# Shaping a minibinder for an ABM domain-containing protein

Target, an ABM domain-containing protein from Actinomycetes: MTNSTSAAVPNTPVVPDVDVPVTVINTMSVPAAQRDLFLQRWRDSAQYMAAAPGFRRTRMFQAVGEAAEAVFVNVGDWDSGTSLRNALGTPEWRELTLRIQNDLDLTARPMIYHLALELAPGDVLSR

Starting minibinder, 63 residues: PAELIAEILSKYRDDPRLFRAARIYIFGARQQMGEEEFEEYLEELAEQLERVAEERRRRRRRN

Structure prediction before any mutation:
Amino acid sequence: MTNSTSAAVPNTPVVPDVDVPVTVINTMSVPAAQRDLFLQRWRDSAQYMAAAPGFRRTRMFQAVGEAAEAVFVNVGDWDSGTSLRNALGTPEWRELTLRIQNDLDLTARPMIYHLALELAPGDVLSR
Amino acid sequence: PAELIAEILSKYRDDPRLFRAARIYIFGARQQMGEEEFEEYLEELAEQLERVAEERRRRRRRN
């Protein structure tokens, strides 16, 4: 199967160059046997992100239950789409992701979001 | 740049993980860069791919 240069690469998000906060939500899976290696490699990527300008935080969630695949959702918050784009566009980030792709049978589906609504116990939404 | 693209893809033809990664980065970058910048990008990518491939070969020999 051949993809041409004019075709979009599947499941690769376009990071907007905007000066507003964004959240990356990345749904990932690996075979269950690769779970520990995945988390080890993710720590390297998280350490890179923690040092990047505009990084706010990241949280990794693992799906509950037993399955042939280990499923994760990573939720990363950034000061701006610009700061996220700058962090993802470096040779250092590329090498980290190449190692993850090389070492694991990883499926990843990242998407970029704005916060639309947040409510906590006791909050009252404004009109 | 066509020759360097072909060299990279041919080198990893039998390595599905690196072949897929190489295609993603090559064709994504081609749409976003001028020719001189793209050639520099390809040279750096080739070095990174080989470094990652060599590290995997070392780990497999230790098992």
């Amino acid at each position: 199967m051949t993809n041409s240069t004019s075709a979009a690469v599947p499941n690769t998000p376009v990071v907007p160059d905007v000066d507003v906060p964004v959240t990356v939500i990345n749904t990932m899976s690996v075979p269950a046997a690769q779970r520990d290696l995945f988390l080890q490699r993710w720590r390297d990527s998280a350490q890179y992100m923690a040092a990047a300008p505009g990084f706010r935080r990241t949280r990794m969630f693992q799906a509950v239950g037993e399955a042939a695949e280990a499923v994760f959702v990573n939720v990363g918050d950034w000061d701006s789409g610009t700061s996220l784009r700058n962090a993802l566009g470096t040779p250092e980030w590329r090498e980290l992701t190449l190692r993850i792709q090389n070492d694991l049978d990883l499926t990843a589906r990242p998407m970029i979001y704005h916060l639309a609504l947040e409510l906590a116990p006791g909050d009252v939404l404004s009109r | 740049p066509a020759e360097l693209i072909a060299e990279i893809l041919s080198k990893y033809r039998d390595d599905p993980r690196l072949f897929r990664a190489a295609r993603i980065y090559i064709f994504g970058a081609r749409q976003q860069m001028g020719e001189e910048e793209f050639e520099e990008y390809l040279e750096e990518l080739a070095e990174q791919l080989e470094r990652v491939a060599e590290e995997r070969r070392r780990r497999r020999r230790r098992n």

The starting binder lays helices 2 and 3 against a target helix, where hydrophobic L98 sits among charged and polar R94, E95, R99, N102 and D103. Target D105 follows in a loop. All structures and effects on binding here are a computer model's best guesses, and none is measured.

Each mutant is made from the template, the best design so far. Mutations are always in the binder, and target residues are marked as such.

## Along the target helix

Q: Which binds more tightly, R23L/Y41S/Q48H or the template?

A: The template is predicted to. In helix 3, Y41 rests against target R94, and Q48 hydrogen-bonds to target R94 and the backbone of target P91. R23, in helix 2, only grazes the target's N-terminus. The mutant cannot be placed reliably, so its contacts offer no explanation.

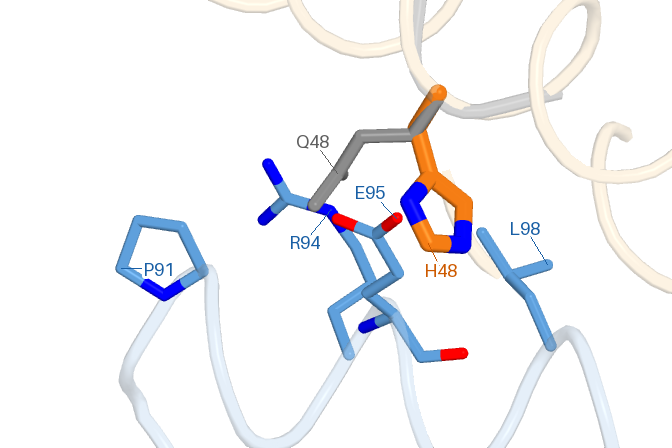
Q48H overlaid near target P91, R94 and E95, with the old side chain gray, the new one orange and target residues blue. Each close-up shows one of several predicted models, with close polar atoms joined by dashes; the description keeps to bonds found in a majority of the models.

Q: Does F27A/R56Y/R59M give the target a stronger partner?

A: No, a weaker one is expected. F27 has no lasting contact, but R56 hydrogen-bonds to target N102 and R59 forms a salt bridge with target D103. The mutant's position is uncertain; losing both helix 3 arginines may leave this polar patch poorly matched.

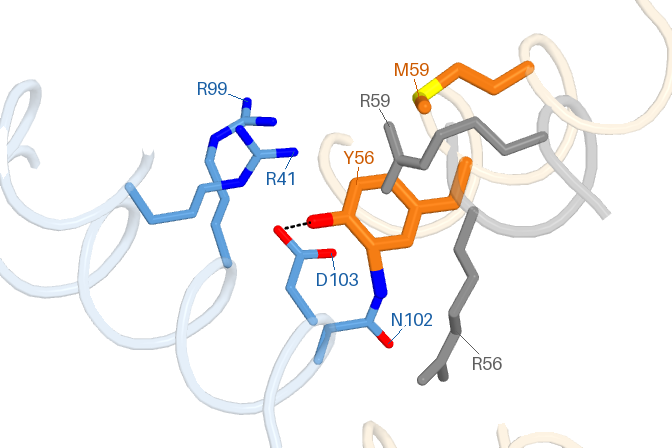
R56Y/R59M near target R99, N102 and D103.

Q: Does L18I/F27L/Y41F/R51K compromise binding?

A: Yes, predicted binding drops. L18 touches target N102, Y41 meets target R94, and R51 pairs with target E95. These swaps largely preserve chemical character, yet no dependable complex emerges and the cause is unclear.

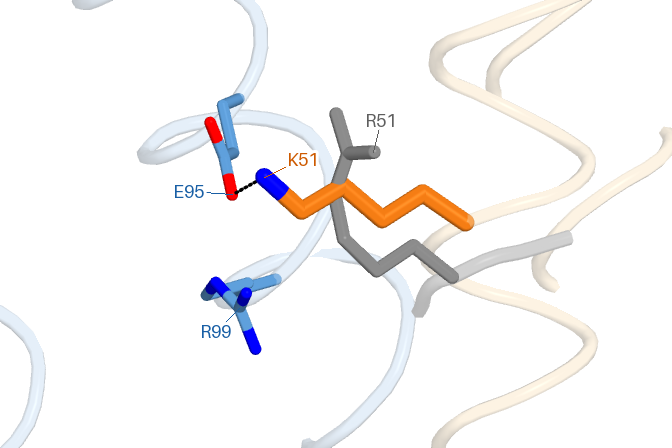
R51K beside target E95 and R99.

Q: Should I worry about what Q32I/Y41E/Q48V does to binding?

A: No, it is predicted to enhance it greatly, and this mutant becomes the template. Q32, at the end of helix 2, has no regular partner, whereas I32 lies against target T12 and L88 and makes a backbone hydrogen bond to target R85. V48 trades the glutamine's hydrogen bonds for contact with target E95, and E41 gives up the tyrosine's contact with target R94.

The binder shifts, bringing A21 to target N102 and I24 to target Q101. Added hydrophobic contact plausibly helps, though no single mutation can take the credit.

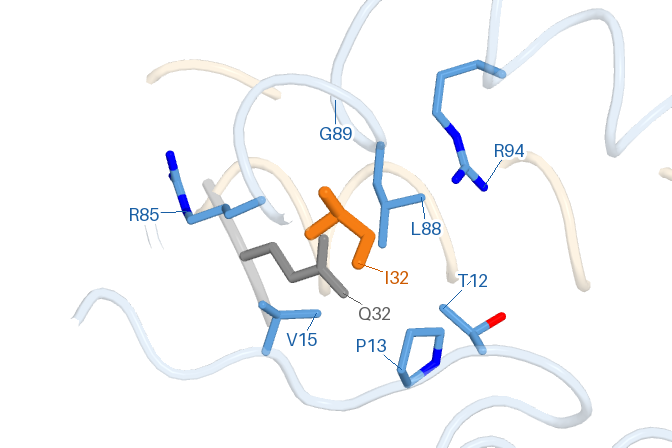
Q32I overlaid near target T12, R85 and L88.

## Around target L88 and L98

Q: Which holds the target more tightly, Y25H/I32Q/V48Q or the template?

A: The template, by a wide predicted margin. The mutant restores both glutamines and shrinks the helix 2 ring that covers target R94 and L98. It finds no clear placement, perhaps because all three positions become more polar.

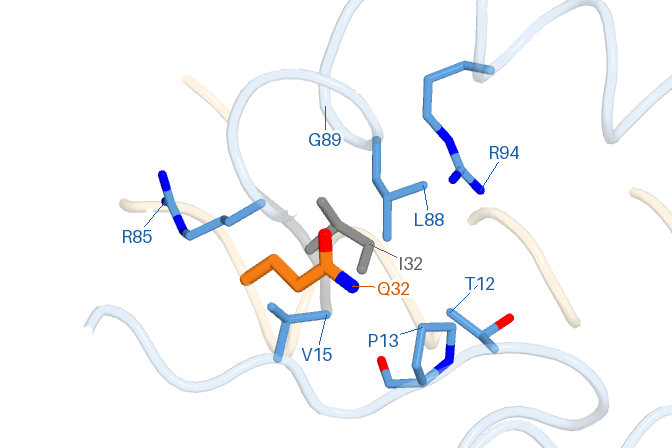
I32Q overlaid near target T12, R85 and L88.

Q: Is M33S/V48F/L49S a stronger partner for the target?

A: No, it is modelled as far weaker. Loop residue M33 makes a backbone hydrogen bond to target R85, while V48 and L49 meet target E95 and L98 respectively. The new contacts are uncertain, but S49 probably covers the leucine poorly, and F48 may crowd its neighbors.

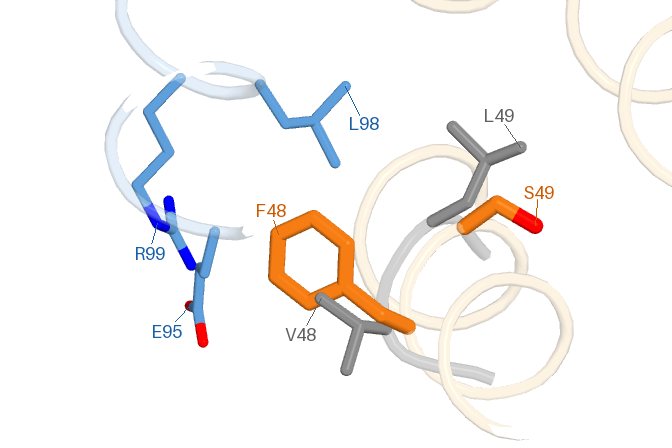
V48F/L49S overlaid near target E95, L98 and R99.

Q: Does binding suffer with Y25I/Q31Y/I32Y/E55Y?

A: Yes, severely in the prediction, with no trustworthy arrangement. The mutant loses the ring over target L98, the E55 salt bridge to target R99, and the Q31 side chain that bonds to the backbone of target V9, T12 and P13. It also puts more bulk beside target L88. Any of these could contribute.

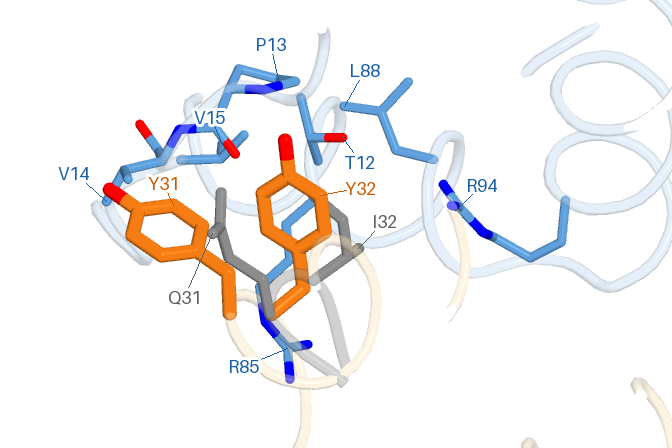
Q31Y/I32Y overlaid near target T12, P13, R85 and L88.

## The charged rim and its neighbors

Q: Is I24L/R51V/R59H cause for concern?

A: Yes, binding is predicted to worsen sharply. I24 touches target P10 and Q101, while R51 and R59 form salt bridges with target E95 and D103. Removing both positive charges may matter, although the mutant's geometry is too uncertain to tell.

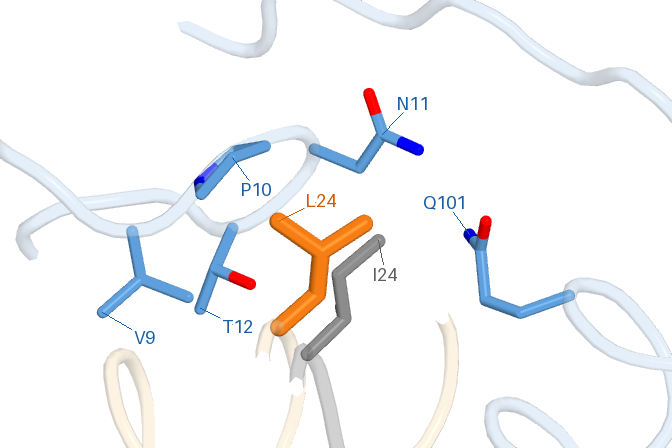
I24L overlaid near target P10 and Q101.

Q: Between R17E/L18M/L49I/V52N and the template, which binds better?

A: The template is computed to bind far better, and the mutant has no settled position. R17, in helix 2, pairs with target D105 and bonds to the nearby backbone, so glutamate there would likely be repelled. V52N also puts a polar amide where valine meets target L98 and R99.

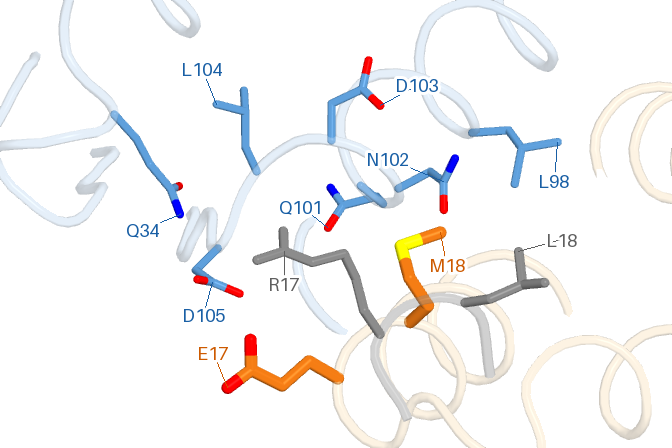
R17E/L18M overlaid near target N102, D103, L104 and D105.

Q: Does A22G/L49A/R51Q make a stronger partner?

A: No, a much weaker one is predicted, with no reliable placement. L49 lies against target L98 and A22 brushes it, so trimming both probably exposes that leucine. Glycine may also loosen helix 2, and Q51 cannot keep the salt bridge to target E95.

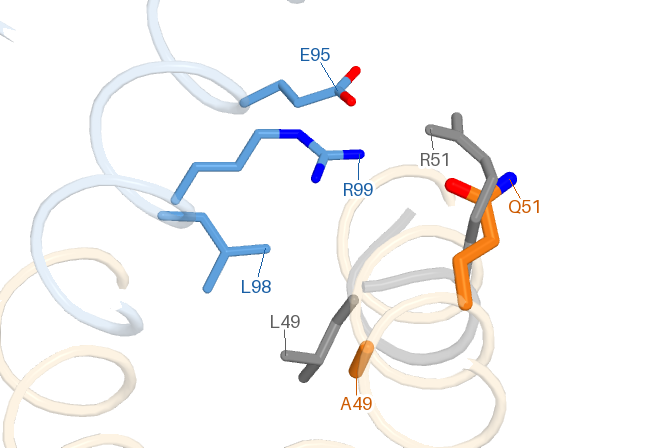
L49A/R51Q overlaid near target E95, L98 and R99.

Q: Does F27Y/Q31E/E55R impair binding?

A: Yes, modelled binding falls steeply. Y27 keeps the ring's contact with target V9. E31 touches target T12 and V14 but loses the glutamine's hydrogen bonds to the target backbone, plausibly because a carboxylate cannot donate them. R55 replaces a salt bridge with a like charge beside target R99.

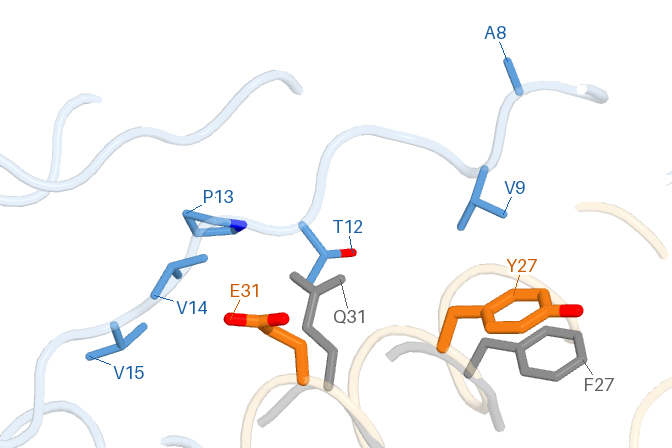
F27Y/Q31E near target V9, T12, P13 and V14.

## The face of binder helix 2

Q: Should I be uneasy about Y25H/M33R/V48A?

A: Yes, binding is expected to be much worse. The binder shifts, with H25 still against target R94 and L98 and now hydrogen-bonded to target T97 and Q101. Residue 33 switches its hydrogen bond from target R85 to the backbone of target G89. However, A48 only skims the target helix, and A21 and I24 lose contacts there. The new polar bonds apparently do not repay the lost packing.

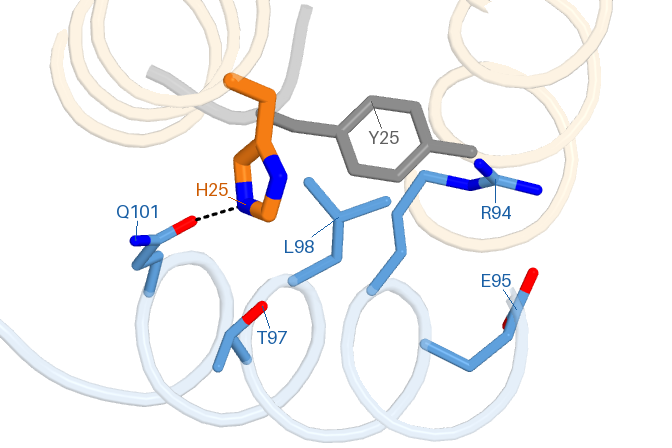
Y25H among target R94, T97, L98 and Q101.

Q: Which is the tighter binder, A22D/A29P/E37A or the template?

A: The template, by far, in the prediction. A22, A29 and E37 only graze target L98, R94 and R85 respectively, so lost contacts explain little. The mutant's placement is unresolved; proline may distort helix 2, and aspartate may sit badly beside a leucine.

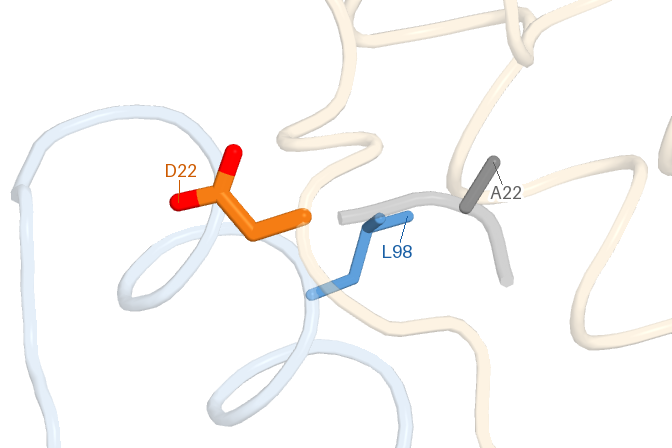
A22D overlaid beside target L98.

Q: Would the target find a stronger partner in R20S/A21L/Q31F/I32F?

A: No, a far weaker one is predicted, without a dependable structure. R20 and Q31 supply hydrogen bonds that short serine and nonpolar phenylalanine are unlikely to replace. Larger side chains may also fit poorly where A21 meets target Q101 and N102 and where I32 meets target L88.

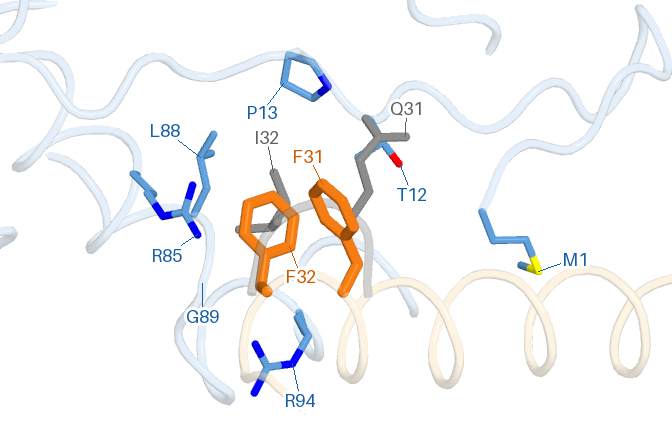
Q31F/I32F near target T12, P13, R85 and L88.

Q: Does Y25F/G28L/A29Y/R56K compromise binding?

A: It doesn't; predicted binding is far stronger, and this mutant becomes the template. G28 and A29 hardly reach the target, whereas L28 nestles among target L88, W93, P110 and I112. Y29 lies against target L88 and W93 and hydrogen-bonds to target R94 and the L88 backbone. F25 keeps the tyrosine's contacts and adds target W93 and T97, while K56 turns a glancing contact with target N102 into a hydrogen bond.

The binder shifts, and I24, F27 and Q31 now line the target strand from A108 to I112. Filling the hydrophobic patch between helices and strand is a likely benefit, but the four mutations are not tested separately.

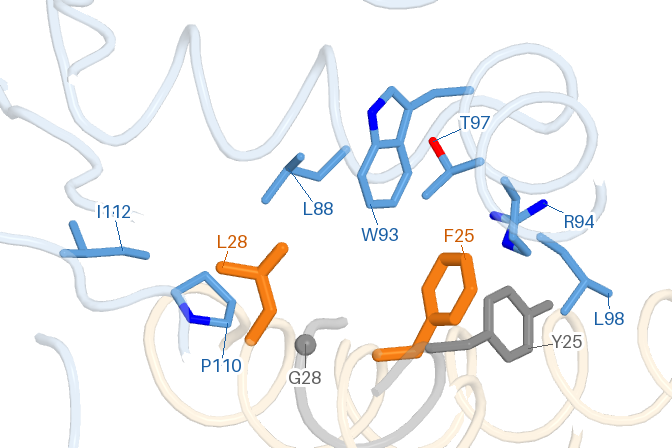
Y25F/G28L overlaid near target L88, W93, L98, P110 and I112.

## Beside the target strand

Q: Need I worry about I24V/I26L/L28I?

A: Yes, a large loss of binding is predicted. V24 retains contact with target A108 and P110, and residue 26 has no steady partner either way. I28 keeps target L88 and P110 but loses target W93 and I112, and Q31 loses its bond to the backbone of target P110. This suggests that shape matters at position 28 as well as hydrophobicity, though the other mutations may contribute.

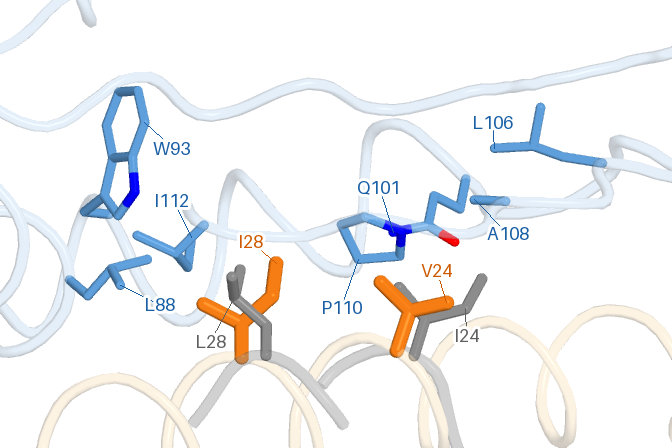
I24V/L28I near target L88, W93, A108, P110 and I112.

Q: Which binds more firmly, Q31S/E55D/K56L or the template?

A: The template, by a large computed margin. Q31 hydrogen-bonds to the backbone of target P110 and I112, E55 pairs with target R99, and K56 bonds to target N102. The mutant cannot be positioned with confidence. Serine and aspartate may be too short, and leucine's side chain cannot hydrogen-bond.

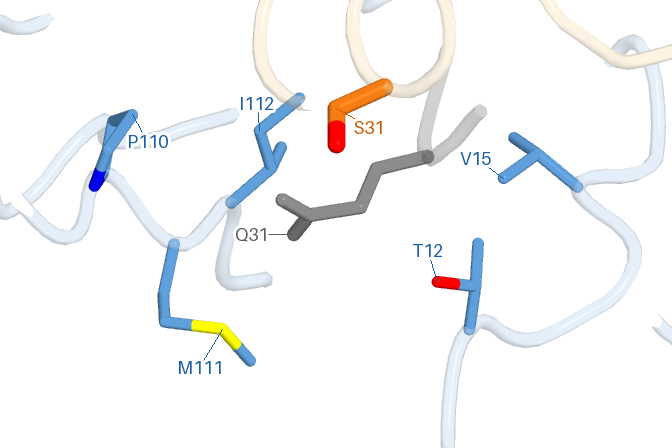
Q31S overlaid near target P110, M111 and I112.

Q: Does R17A/F25D/L28F/R30E offer the target a stronger partner?

A: No, a much weaker one is expected. A17 loses the salt bridge to target D105 and the neighboring backbone bonds. D25 hydrogen-bonds to target T97 and Q101 but no longer covers target W93 and L98. F28 touches target V24 in place of target W93, and residue 30 stays peripheral. Uncovering hydrophobic surface and releasing the target loop probably both hurt.

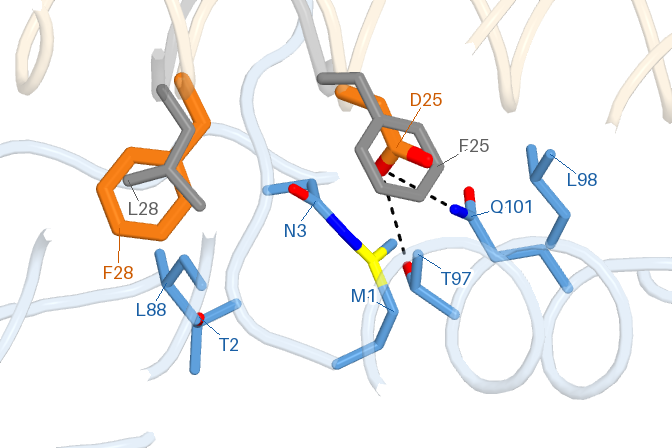
F25D/L28F near target L88, T97, L98 and Q101.

Q: Is binding compromised by R20M/R30Q/Q31T/I32E?

A: Yes, heavily in the prediction, and no clear complex forms. R20 pairs with target D105 and bonds to the backbone of target L106, roles that methionine is unsuited to. R30 has no steady contact to lose. T31 may fall short of the strand, and E32 brings a charge to where isoleucine meets target G81, L84, R85 and I112.

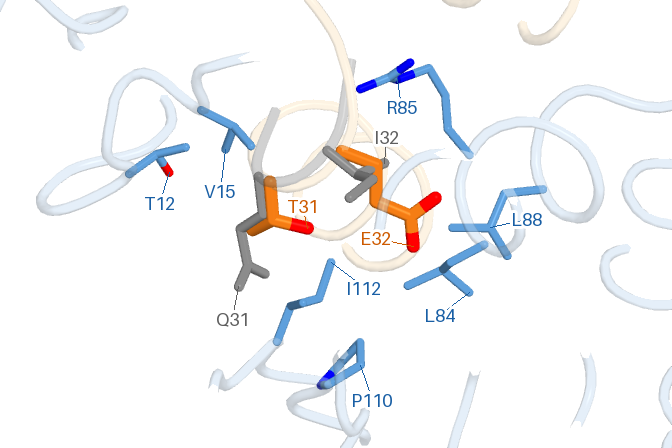
Q31T/I32E overlaid near target L84, R85, P110 and I112.

## The whole interface

The best design overall combines Q32I/Y41E/Q48V with Y25F/G28L/A29Y/R56K and is predicted to bind far better than the starting design.

Its sequence: PAELIAEILSKYRDDPRLFRAARIFIFLYRQIMGEEEFEEELEELAEVLERVAEEKRRRRRRN

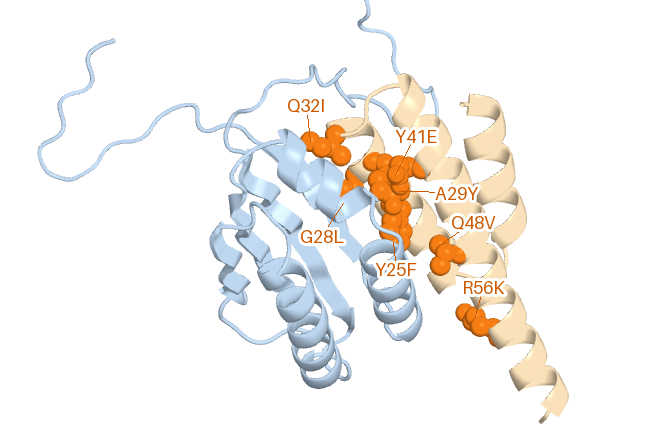
The final complex, with the target pale blue, the binder pale orange and side chains that differ from the start as orange spheres.

The predictions favor a hydrophobic face on binder helix 2: F25 over target W93 and L98, L28 between the target's helices and strand, Y29 against target L88 and W93, and I32 by target L84 and I112. I24 and F27 cover the strand, while V48, L49 and V52 in helix 3 surround target L98.

Around that core they favor long polar side chains and complementary charges. Q31 bonds to the strand's backbone, R17 and R20 to target D105, R51 to target E95, E55 to target R99, and K56 to target N102. E37 and E41 pair with target R85 and R94.

They disfavor charged or undersized residues in the core, reversed charges opposite target D105 or R99, replacements for Q31, and new glycine or proline in helix 2. Even conservative swaps can accompany large predicted losses. Because every mutant carries several mutations, these preferences are inferred from combinations.